Target, a hemerythrin domain-containing protein from Gammaproteobacteria: MTSIPDYMTSKHRECDDYFTEAESAVAKDNWSEAETKWQLFSDEFAQHLSQEEETLFPQFEQATGMTAGPTQVMRMEHQQMRALVQDMNNALEKKLKDEYLGLSETLMVMMQQHNMKEEMMLYPMMAQHLTNGEQLISSFEAS

Starting design, a 65-residue minibinder: MTEEELYLIVKKIRDLMGLPPEVSDDFAVGAVQRYVKNEGYDFLHLDLTPEEKEIVKKMVREGRQ

The site is a methionine-rich surface of the target. A helical stretch presents M116, M120, M121, P124 and M125, alongside the polar Q112, Q113, K117 and E119, and a nearby loop adds M66. The binder meets it with M17 from helix 1, the loop residues L19, P20 and V23, then F27, A31, V32 and Y35 from helix 2, and L44, H45 and L46 from helix 3.

All structures and binding effects here come from computation, not measurement. Each trial makes a substitution in the baseline, the best binder so far, and is judged against it.

Binder L19, in the loop after helix 1, rests against target M121. Does L19H tend to improve or spoil binding?

Prediction: It tends to spoil it, badly. The variant has no reliable placement on the target, so its contacts are unknown. A polar imidazole ring is probably a poor replacement for leucine beside a methionine.

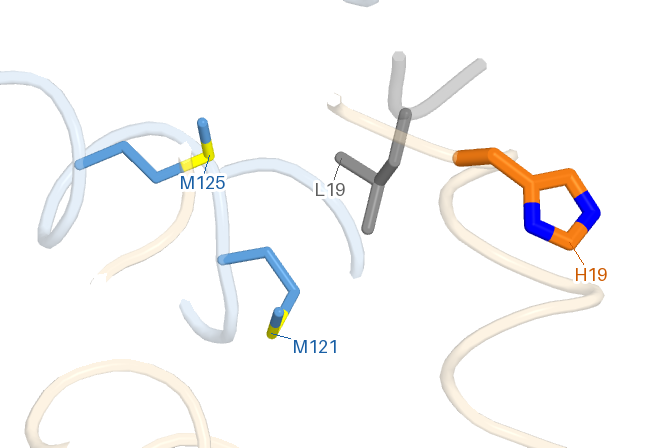
L19H near target M121 and M125, with the old side chain in gray, the new one in orange and target residues in blue. Each close-up shows one of several predicted models, with close polar atoms joined by dashes; the text counts only contacts that most of the models share.

In the same loop, binder E22 only grazes target M66. Is E22K harmful or helpful to the complex?

Prediction: Very harmful. No convincing bound arrangement emerges. So faint a contact does not explain the loss, though reversing the charge might disturb the binder's own loop.

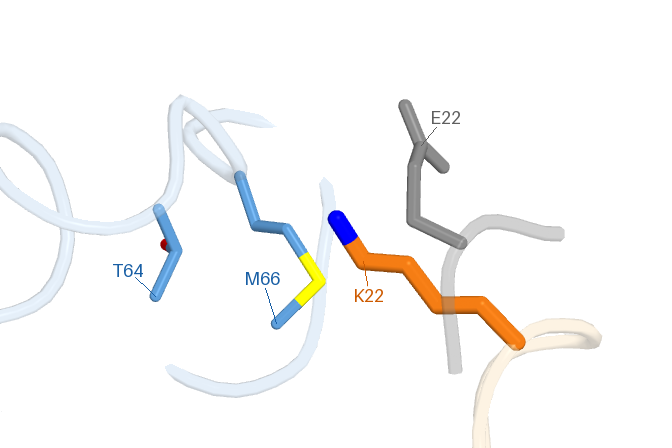
E22K, with target T64 and M66.

Binder H45, on helix 3, lies against target Q112, Q113 and M116. Tell me if H45K compromises binding.

Prediction: Yes, severely, and where the binder sits becomes uncertain. A flexible, charged lysine may be unable to cover this patch as the compact histidine ring does.

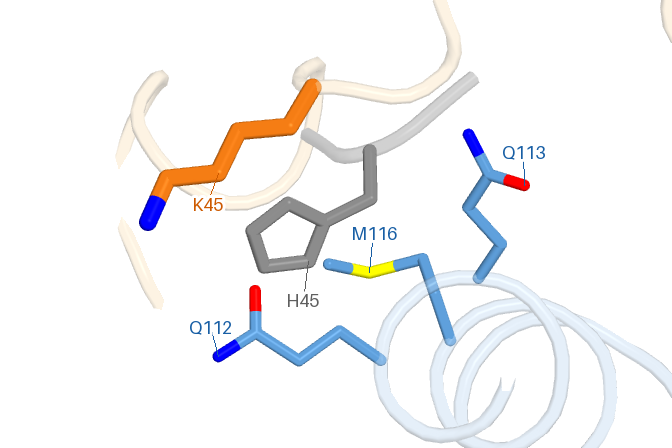
H45K, with target Q112, Q113 and M116.

Binder V32, on helix 2, contacts target M120. Could you let me know whether V32M improves or spoils binding?

Prediction: It spoils it by a wide margin, leaving no dependable model of the complex. Both side chains are nonpolar, so the likely difficulty is shape: methionine may be too long for the space that valine fills.

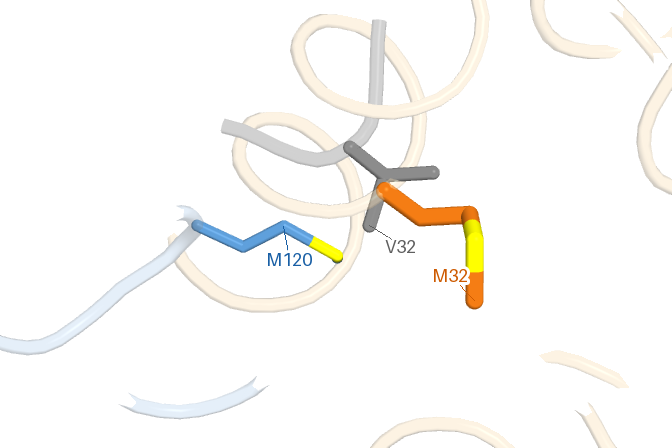
V32M beside target M120.

Binder R34, also on helix 2, just brushes target P124. Is R34H harmful or helpful?

Prediction: Strongly harmful. The variant cannot be placed on the target with any certainty. Arginine's marginal contact offers little explanation, and this trial cannot separate the cost of losing arginine from that of adding histidine.

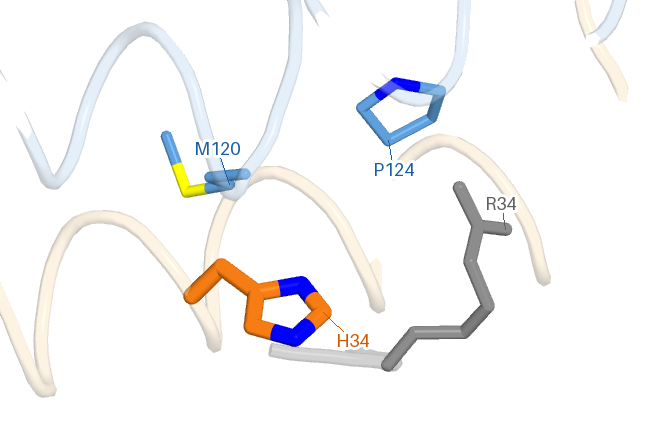
R34H laid onto the earlier design's pose, with target M120 and P124.

Binder M17, on helix 1, nestles against target K117 and M121. Tell me if M17L compromises binding.

Prediction: Yes, binding is compromised, and the bound position is left in doubt. Leucine keeps the hydrophobic character but is branched and has less reach, so it may not follow the target surface as methionine does.

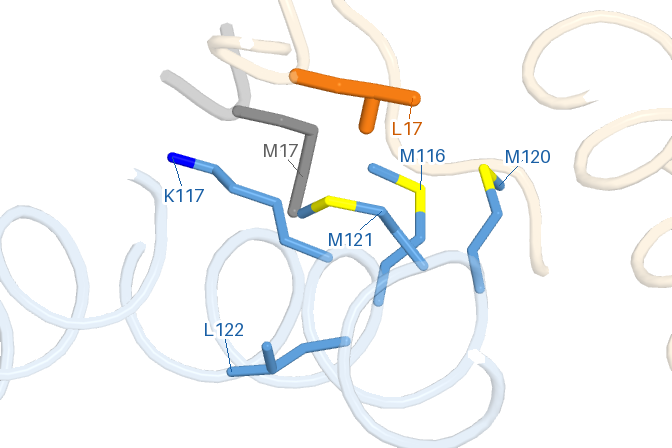
M17L among target M116, K117, M120, M121 and L122.

Back in the loop, binder L19 still leans on target M121. Does L19T tend to improve or spoil binding?

Prediction: It spoils it greatly. No trustworthy complex results, and the starting design remains the baseline. Since histidine and threonine both fare poorly, this position seems to need a sizeable nonpolar side chain.

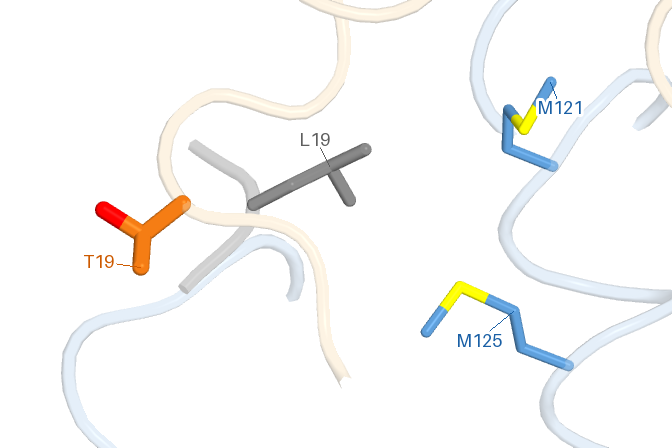
L19T, with target M121 and M125.

Binder L48, in the loop after helix 3, makes no lasting contact with the target. Is L48F harmful or helpful to the complex?

Prediction: Helpful, and L48F joins the baseline. F48 has no consistent target contact either, but its neighbors shift. Binder F43 now meets target M116, binder L46 trades target M116 for Q112, and binder H45 leaves both. Binder E39 also comes near the like-charged target E119. The benefit is probably indirect, with the larger ring changing how helix 3 is presented.

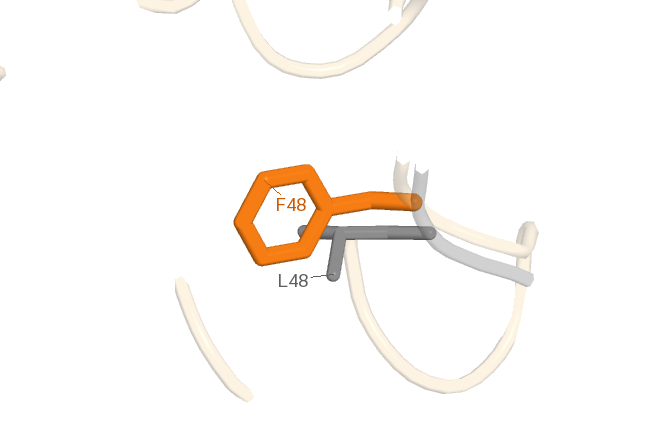
L48F, with no target residue close enough to be drawn.

Binder I13, on helix 1, scarcely reaches target M121. Tell me if I13V compromises binding.

Prediction: Yes, heavily. V13 lies against target M120 and M121, while target M116 loses binder F43 and picks up binder D47. The smaller side chain may let this baseline settle differently, exchanging an aromatic partner of the methionine for a less suitable charged one.

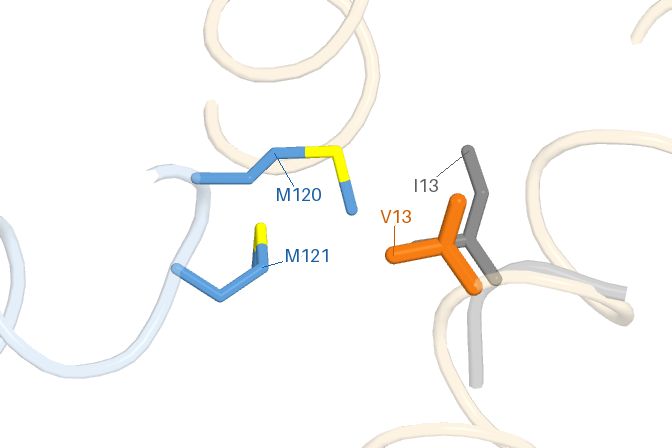
I13V, with target M120 and M121.

Binder D47, on helix 3, touches target Q113 and forms a hydrogen bond with it. Could you let me know whether D47L improves or spoils binding?

Prediction: It improves it greatly, and the baseline now carries D47L+L48F. L47 gives up the hydrogen bond but spreads across target Q113, M116 and K117. Binder I13, L19 and L46 gain contact with target M121, M125 and M116, respectively. Binder F43 leaves target M116, and target E119 loses both its hydrogen bond to binder Y35 and its closeness to binder E39. Leucine probably suits the methionine and the hydrocarbon stem of the lysine better than a carboxylate, which is costly to take out of water.

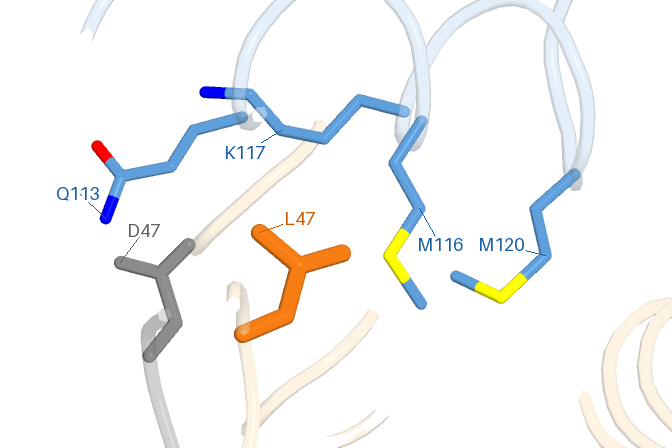
D47L among target Q113, M116, K117 and M120.

Binder K53, on helix 4, has no regular partner on the target. Is K53R harmful or helpful?

Prediction: Neither; roughly neutral, so the baseline stands. R53 does not engage the target either, and exchanging one positive side chain for another outside the interface would be expected to matter little.

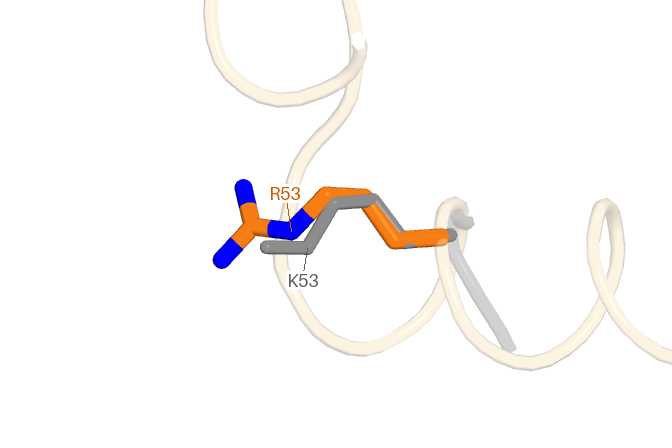
K53R, with no target residue near enough to show.

Binder R34, on helix 2, now skims target M120 and P124. Tell me if R34N compromises binding.

Prediction: No, binding is about the same, and the substitution is not kept. N34 makes no persistent target contact, so arginine seems dispensable here. The earlier loss with R34H may reflect histidine itself or a less tolerant baseline.

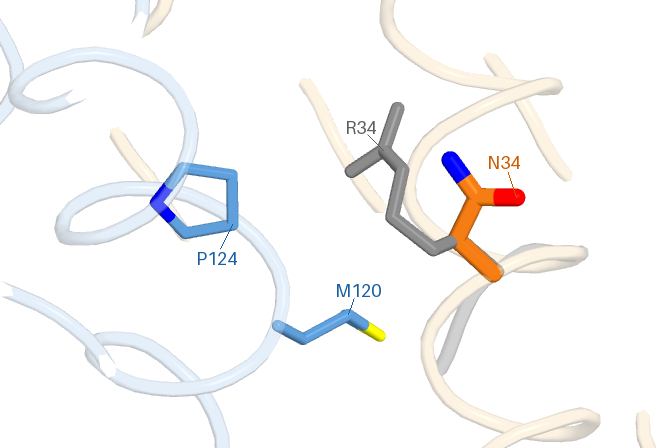
R34N, with target M120 and P124.

Binder A28, on helix 2, makes only glancing contact with target M121. Does A28L tend to improve or spoil binding?

Prediction: It seems to do neither, and the baseline is unchanged. L28 sits against target M121 and binder M17 reaches target M74, while binder E39 approaches the like-charged target E119. Added contact evidently does not guarantee a better computed result.

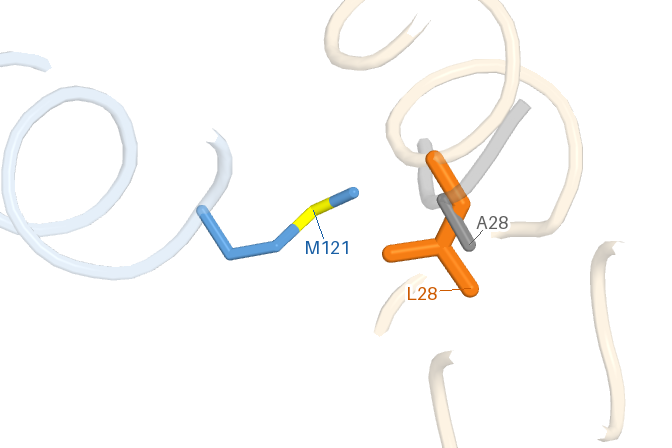
A28L beside target M121.

With D47L in place, binder I13 on helix 1 rests against target M121. Is I13V harmful or helpful in this setting?

Prediction: Neither; roughly neutral, and isoleucine stays. V13 keeps the contact with target M121, which gains binder L16 and loses binder A31. Binder M17 reaches target P70 and M74, while binder L19 leaves target M125. The same substitution is very costly before D47L, so the leucine at 47 may help the interface absorb the change.

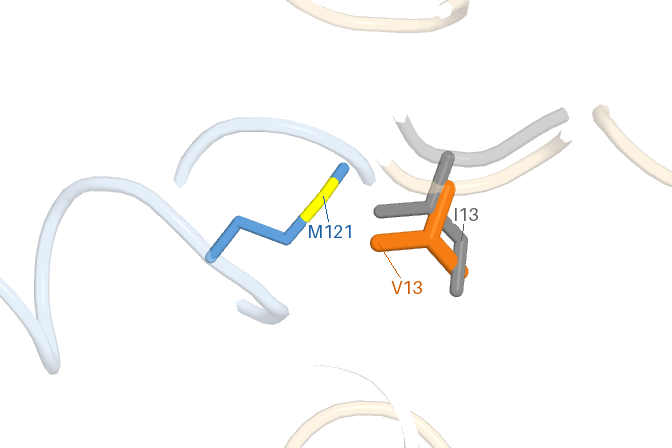
I13V beside target M121.

Binder V23, in the loop before helix 2, presses on target M66. Tell me if V23A compromises binding.

Prediction: Yes, severely. A23 has no stable contact with the target. Alanine is probably too short to reach the methionine, which would remove a hydrophobic link between the two loops.

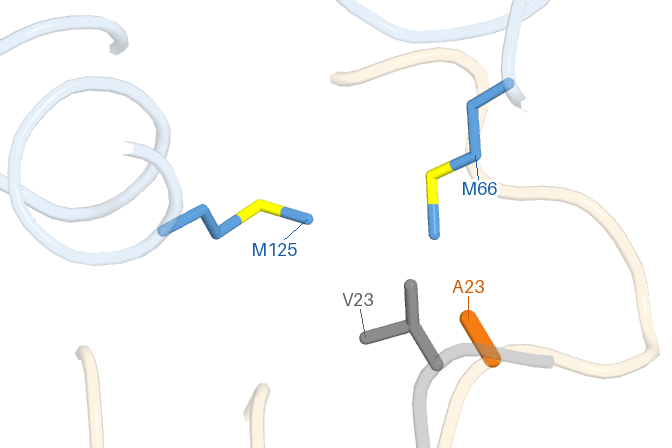
V23A, with target M66 and M125.

On helix 2, binder A28 still only grazes target M121. Could you let me know whether A28I improves or spoils binding?

Prediction: It tends to improve it, and A28I enters the baseline. I28 touches target M121 just as lightly, and binder E39 moves near the like-charged target E119, so the contacts do not explain the gain. As leucine is neutral here, isoleucine's particular shape may count more than bulk, perhaps in the binder's internal packing.

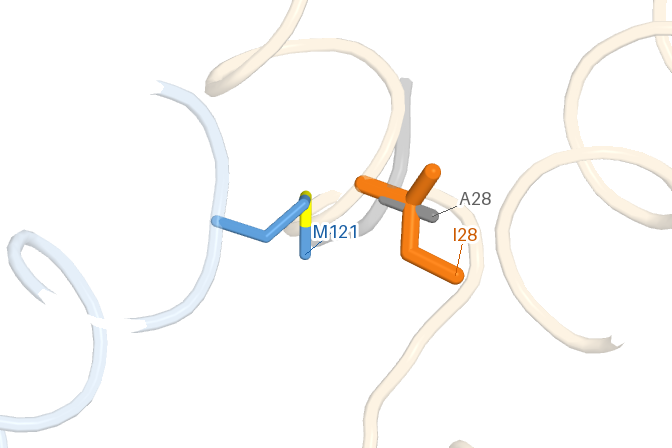
A28I beside target M121.

Binder M17, on helix 1, now lies among target M74, K117 and M121. Is M17F harmful or helpful to the complex?

Prediction: Very harmful. F17 keeps target K117 and M121 but meets P70 in place of M74. Together with M17L, this suggests that the spot suits a slender, flexible chain better than a branched one or a rigid ring.

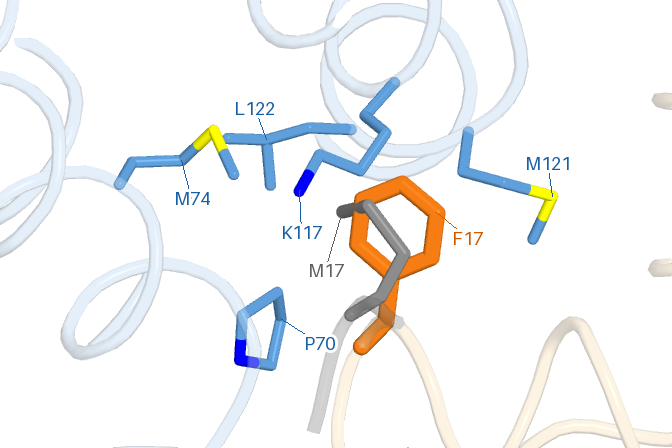
M17F among target P70, M74, K117, M121 and L122.

The best design overall carries A28I+D47L+L48F. It is predicted to bind far better than the starting design, and its interface is modelled with confidence.

Its sequence: MTEEELYLIVKKIRDLMGLPPEVSDDFIVGAVQRYVKNEGYDFLHLLFTPEEKEIVKKMVREGRQ

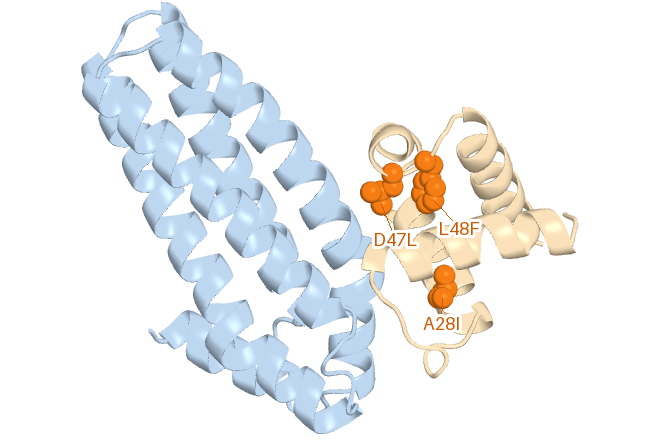
The whole final complex, with the target in pale blue, the binder in pale orange and the side chains that differ from the start as orange spheres.

The predictions favor a binder that covers this target's methionines with well-fitted nonpolar side chains. Binder I13, M17, F27 and A31 gather around target M121, with F27 extending to target P124, M125 and Q128. In the binder's loop, L19 meets target P70 and M125, while P20 and V23 hold target M66. Binder Y35, L46 and L47 surround target M116. Polar contacts include a backbone hydrogen bond from binder L46 to target Q113 and a salt bridge from binder E39 to target R13, though no trial tests either.

Among the binder positions varied, the computed preferences are for flexible methionine at 17, leucine at 19, valine over alanine at 23, and leucine over aspartate at 47, even at the price of a hydrogen bond. Isoleucine at 28 and phenylalanine at 48 are also favored, despite little or no direct contact with the target.

The predictions argue against polar residues at binder position 19, a shorter side chain at 23, and leucine or phenylalanine at 17. They also disfavor E22K, V32M, R34H and H45K, although these are tried only in the starting design, and I13V shows that the predicted cost of a substitution can depend on the rest of the binder.